# Interface substitutions in a nanobody designed against ribosomal protein L29

The target was 50S ribosomal protein L29 from Desulforamulus.

Target sequence: MSLTSEELREAMFRTRLEVFELMYQLRITTDPLERKSIKIRIKTLQRLHYWQIRQLQHLEEQECPLNK

Starting nanobody, numbered sequentially along the chain: QVQLVESGGGVVQTGDSLMLSCTVSGHTSSINFVGWFRQTPRKQREFVAAIIWGSGKPIYGNSVKGRFTVSRDNAKNMVYLRMNSLKPEDTAVYFCAVDTSTDIYSDPLSGINYWGQGTQVTVSS

In silico complex, binder last:
Amino acid sequence: MSLTSEELREAMFRTRLEVFELMYQLRITTDPLERKSIKIRIKTLQRLHYWQIRQLQHLEEQECPLNK
Amino acid sequence: QVQLVESGGGVVQTGDSLMLSCTVSGHTSSINFVGWFRQTPRKQREFVAAIIWGSGKPIYGNSVKGRFTVSRDNAKNMVYLRMNSLKPEDTAVYFCAVDTSTDIYSDPLSGINYWGQGTQVTVSS
């Protein structure tokens, strides 16, 4: 499936927002198991963000096919 | 460099509506999205709503979905937050913030770098 660069930029913003909200939840959460779950989700989203960066670079390279 | 000024805050009653404005100036060509966040004294800033700068597409936080509307005036570089059916838990300082086209490449833990000064909204029970 092909995403536009605008669609991917929105997805990346949503990823950054979810991490922002999870950091808030982590600050107010005291239960050790819940805190661990939040930290795991943050790490998962950081990995997703790295993947999204790679995909955005690919889309931008396709939009400029003469770029070597 | 982007500059943000919020306005429109005030004291209202439960069930009322209120509209906030954010004036965006400076290097606006770098803006990817403009967002609204809110904060009470004991909490970090919570996401409320955002608008994608290019398309005008809105994004809403779960706590305000269906009650708040974000919109943009392209000609004036202004973003609005219309808040309906206000509740006491909506009481907060409301900030507008900008995420630029380069910020989306930053580690998500780095947060958002461009913030206004905030405007107080108080909802009486």

All structures, and the effect of each sequence change, were predicted by a model rather than measured.

## CDR3 and CDR2 around target R9 to R16

The first mutant was G111Y, in CDR3, where the glycine backbone had hydrogen-bonded to target R16. Relative to the starting design, G111Y was predicted to disfavor complex formation. The mutant could not be placed reliably on the target, so no contacts were available to explain the loss.

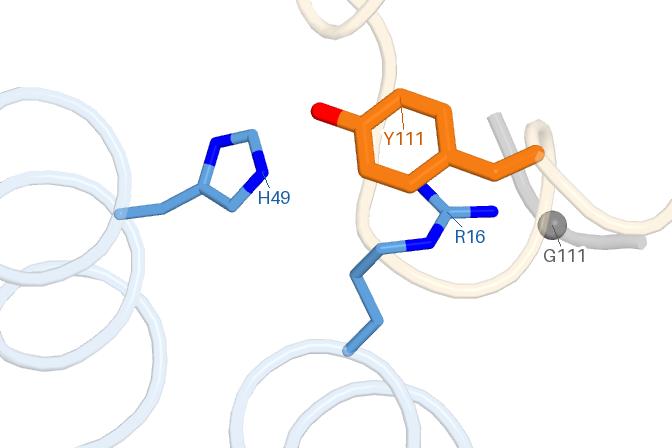
G111Y laid onto the earlier design's pose, with the old side chain in gray, the new one in orange and target R16 and H49 in blue. These views use one predicted model apiece and draw its polar contacts as dashes; the discussion ignores those that don't recur across predictions.

I59Q altered a CDR2 isoleucine that lay against target F13 and R14. This mutant was predicted to bind about as tightly as the starting design and was not kept. The glutamine only grazed R14, but binder I52 now reached F13, which may have compensated.

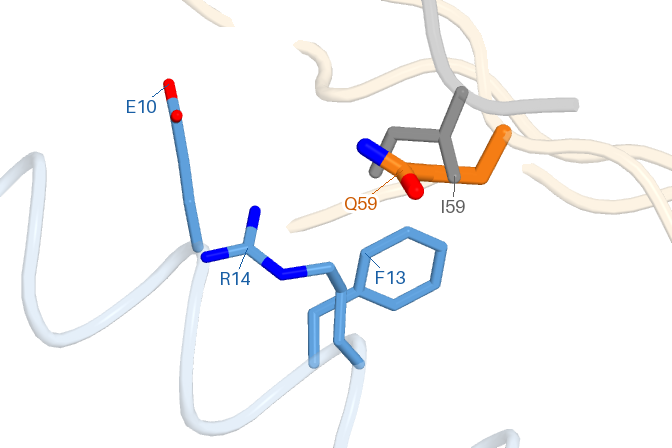
I59Q with target E10, F13 and R14.

S101W replaced a CDR3 serine that just brushed target R9. Modeling suggested that the binder retained its affinity, and the change was not adopted. The tryptophan rested against R9, evidently to little benefit.

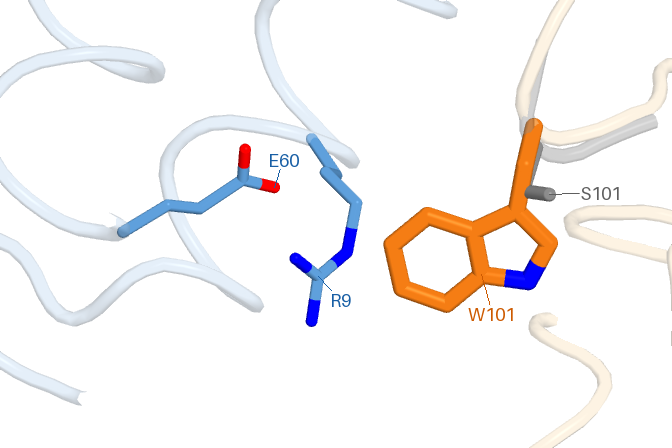
S101W with target R9 and E60.

D103A removed a CDR3 carboxylate from a residue whose backbone hydrogen-bonded to target R16. The change had a neutral influence on predicted binding, and the starting design remained the best so far. Alanine made the same backbone bond, suggesting that the acidic side chain was dispensable.

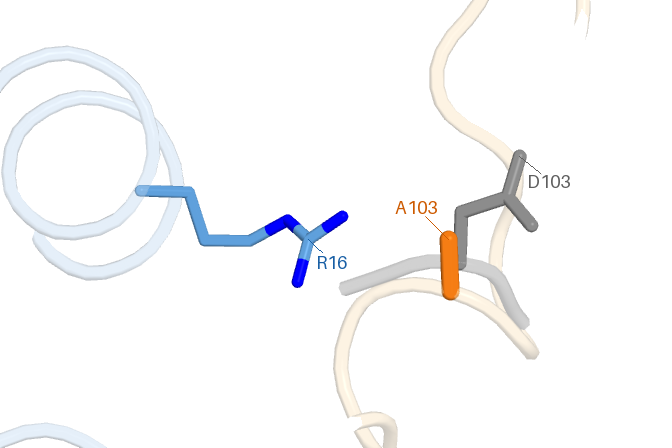
D103A with target R16.

## The CDR loops at target R9, E10, F13 and E60

Y105R changed a CDR3 tyrosine that lay against target I53 and L56 and hydrogen-bonded to E60. Predicted binding rose, and this mutant became the best design so far. The arginine gave up the hydrophobic contacts and formed a salt bridge with E60. That charge pairing probably outweighed both the lost packing and the nearby positive charge of target R9.

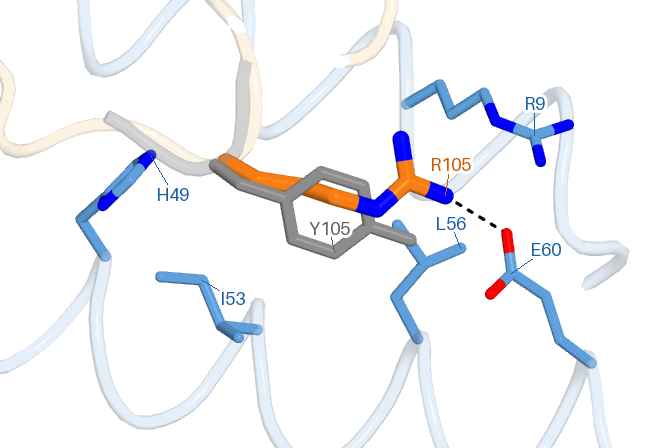
Y105R with target R9, H49, I53, L56 and E60.

F33L came next, in CDR1, where the phenylalanine touched target R9, E10 and F13. Relative to the best design so far, it was predicted to favor complex formation, and it was carried forward with Y105R. Leucine contacted only F13, while binder N32 came to rest against R9. The smaller hydrophobic side chain may have let CDR1 settle better on the helix.

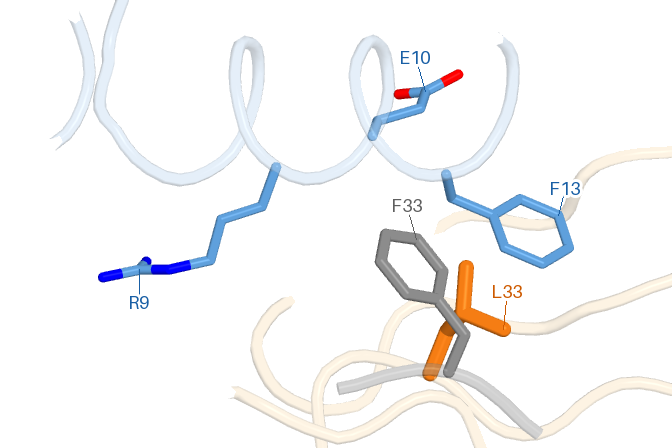
F33L with target R9, E10 and F13.

R105P replaced the binder arginine paired with target E60. This mutant was predicted to bind far less tightly than the best design so far and was dropped. Proline made a backbone hydrogen bond to target H49, but the salt bridge was gone, as were contacts elsewhere with target R9, F13 and F20. The missing charge and proline's restriction of the backbone could both have contributed.

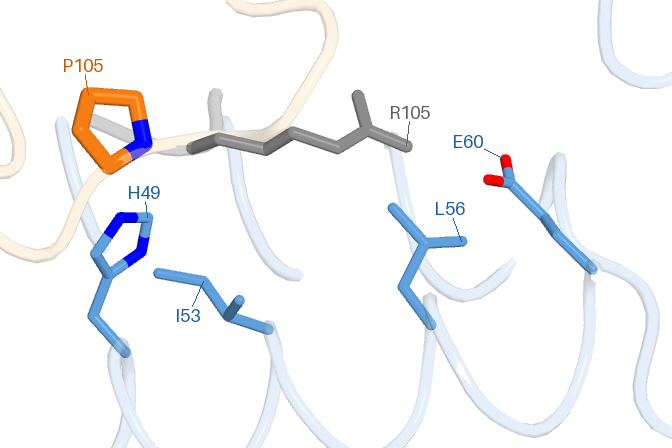
R105P with target H49, I53, L56 and E60.

K57S altered the CDR2 lysine that formed a salt bridge with target E10. Modeling suggested a large loss of affinity, and the lysine was retained. No dependable binding arrangement emerged. A short, neutral serine cannot form a salt bridge, so the lost pairing was a plausible cause.

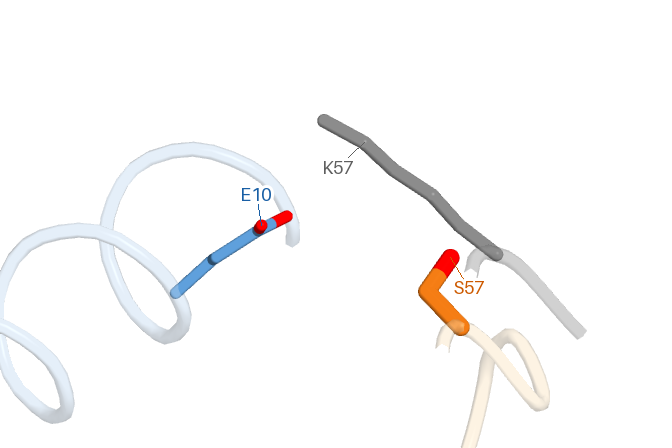
K57S with target E10.

## CDR3 and CDR2 along the target helices

L109F enlarged a CDR3 leucine lying against target M23 and Q46. The change strongly disfavored predicted binding and was discarded. The ring contacted I42 and Q46 but not M23, while binder D107 lost its hydrogen bond to Q46 and binder P108 lost contact with R16. A poorly fitting ring may have displaced this stretch of the loop.

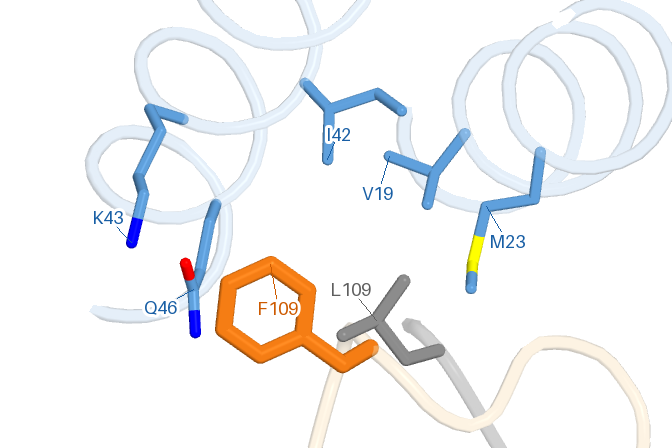
L109F with target V19, M23, I42, K43 and Q46.

P108V replaced the adjacent proline, which sat among target R16, V19, Q46 and H49. Predicted binding dropped, so the proline stayed. Valine touched the same residues, although binder D107 again lost its bond to Q46. Proline's advantage may therefore have lain in holding the loop's shape.

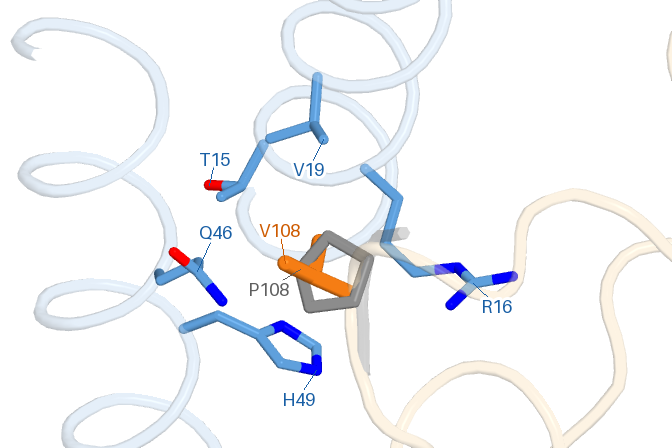
P108V with target T15, R16, V19, Q46 and H49.

I59N returned to the CDR2 isoleucine, which in the best design so far lay against target E10. The change was predicted to strongly disfavor complex formation and was not kept. Asparagine hydrogen-bonded to target R14, and new contacts appeared elsewhere, so the contacts did not account for the loss. Polarity alone was an unlikely explanation, since glutamine had been tolerated in the starting design.

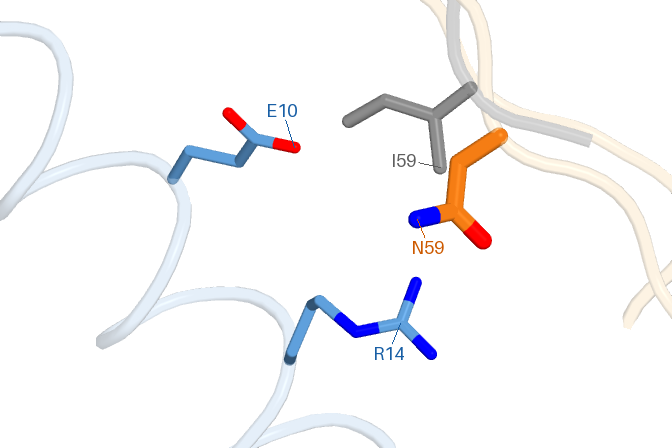
I59N with target E10 and R14.

D103R reversed the charge of the CDR3 aspartate whose backbone bonded to target R16. This mutant was predicted to bind less tightly than the best design so far and was set aside. The backbone bond survived, but the new positive charge lay close to R16. Because alanine had been tolerated, repulsion was a likelier cause than loss of the acid.

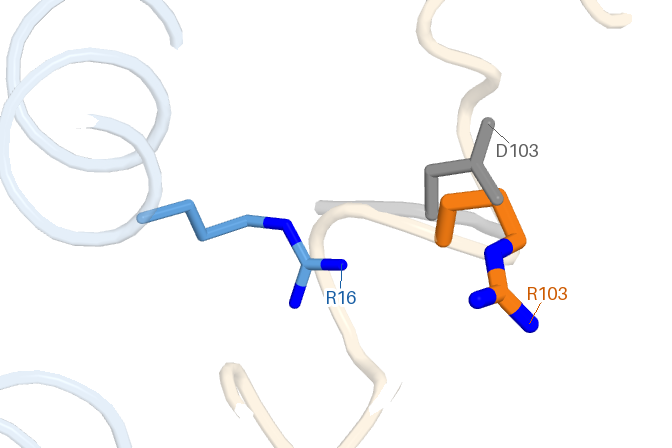
D103R with target R16.

R105D reversed the charge of the binder residue paired with target E60. Modeling suggested that the binder lost much of its affinity, and the arginine was retained. Aspartate made no consistent contact with the target, and neighboring CDR3 contacts rearranged. A short acidic side chain could not replace the salt bridge and may have been repelled by E60.

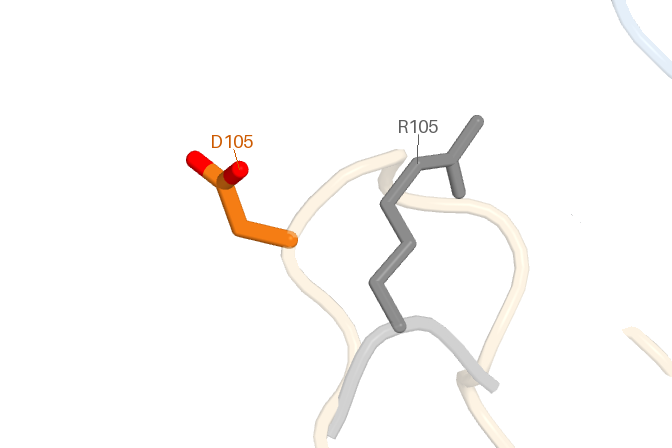
R105D, with the old binder laid onto the new pose and no target residue close enough to be drawn.

## CDR3 and CDR1 at the face bearing target F13 and R16

G111F placed an aromatic ring on the CDR3 glycine whose backbone bonded to target R16. The change favored predicted binding and joined F33L/Y105R in the best design so far. Phenylalanine kept the bond and nestled against target F13, R16, L17 and F20. Covering this largely hydrophobic patch probably outweighed the contacts lost by binder F37, D99 and D103. Tyrosine's hydroxyl may have suited the patch poorly, although G111Y had been tested before the other two changes were present.

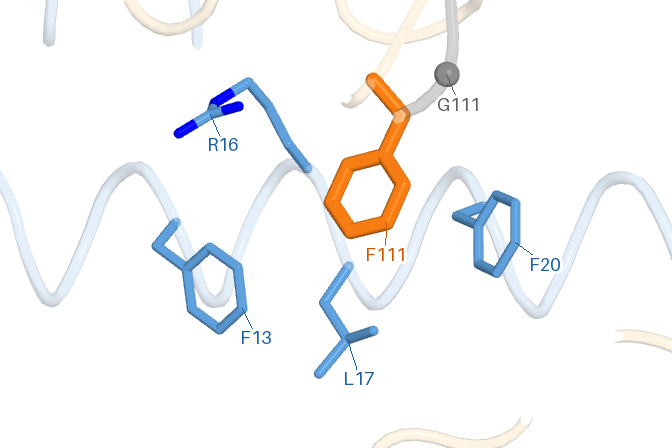
G111F with target F13, R16, L17 and F20.

L109P changed the CDR3 leucine, which by then touched only target M23. Predicted binding fell, and the change was dropped. Proline contacted target R16, Q46 and H49 instead, while binder P108 lost R16. Both replacements at position 109 thus gave up M23 and disturbed P108, suggesting that leucine fitted this spot better.

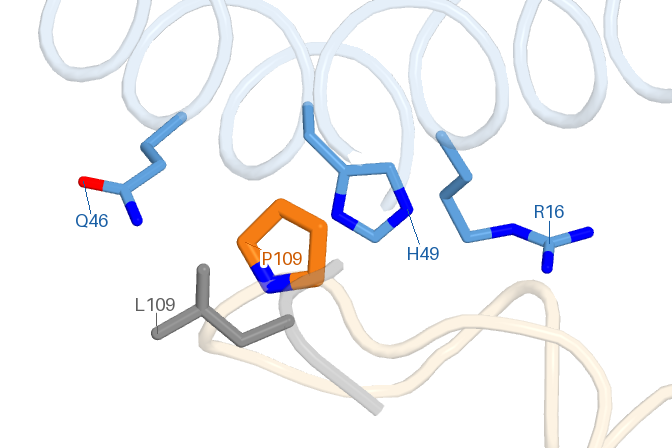
L109P, with the old binder laid onto the new pose, and target R16, Q46 and H49.

D103K replaced the CDR3 aspartate, now only in marginal contact with target R16. Relative to the best design so far, it was predicted to strongly disfavor complex formation, and it was discarded. Lysine found no stable partner. Binder I104 and S106 lost their backbone bonds to target H49, and I104 also left R9. As with arginine, a positive charge near R16 may have been unfavorable, here unsettling the loop.

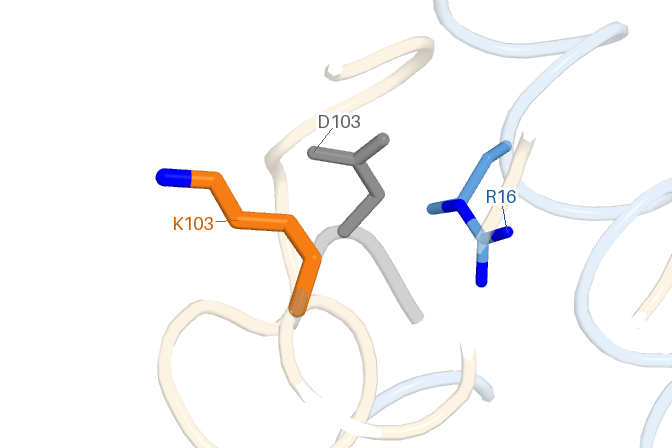
D103K with target R16.

L33F restored the original CDR1 residue in place of a leucine that touched target F13. This mutant was predicted to bind far less tightly than the best design so far, so the leucine stayed. Phenylalanine also contacted F13, but binder N32 left target R9, and backbone bonds from binder S55 to target E6 and from binder F111 to target R16 disappeared. The reversion supported the inference that the larger ring hindered the fit of its neighbors.

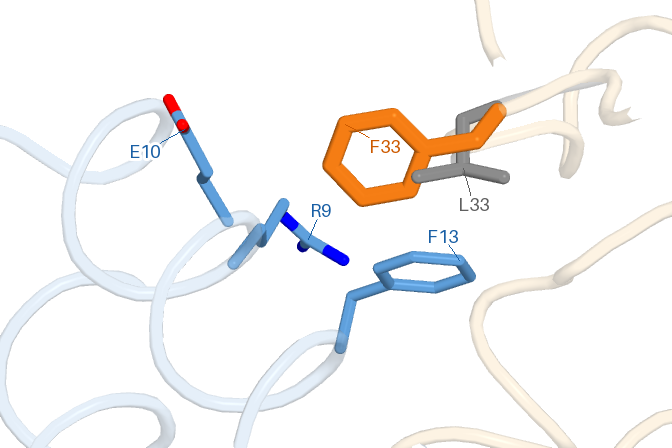
L33F with target R9, E10 and F13.

## The interface as a whole

The best design overall was F33L/Y105R/G111F. It was predicted to bind far better than the starting nanobody, with moderate confidence in the modeled interface.

Final sequence: QVQLVESGGGVVQTGDSLMLSCTVSGHTSSINLVGWFRQTPRKQREFVAAIIWGSGKPIYGNSVKGRFTVSRDNAKNMVYLRMNSLKPEDTAVYFCAVDTSTDIRSDPLSFINYWGQGTQVTVSS

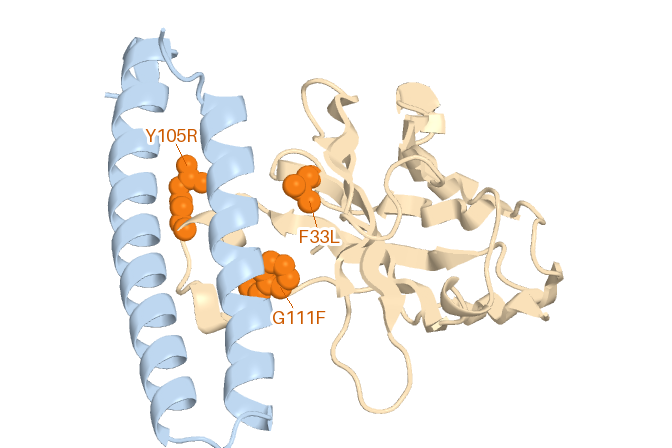
The whole final complex, with the target in pale blue, the binder in pale orange and the side chains that differ from the start as orange spheres.

The predictions favored hydrophobic cover for the helical face bearing target F13, L17 and F20. In the binder, this meant phenylalanine at 111 and leucine rather than phenylalanine at 33, supported by the untested framework residue F47. Further along CDR3, they favored proline at 108, among target R16, V19, Q46 and H49, and leucine at 109, against target M23.

They also favored long, positive side chains opposite two target glutamates, with binder K57 facing E10 and binder R105 facing E60. Target R16 paired with binder D99, and target H49 bonded to the backbone of binder I104 and S106, although those three binder positions were not varied. Tryptophan at 101, alanine at 103 and glutamine at 59 were tolerated without predicted gain.

The changes to avoid, according to the predictions, were a positive charge at binder position 103 near target R16, serine at 57, proline or aspartate at 105, valine at 108, and phenylalanine or proline at 109. Asparagine at 59 and tyrosine at 111 were also disfavored, for less certain reasons.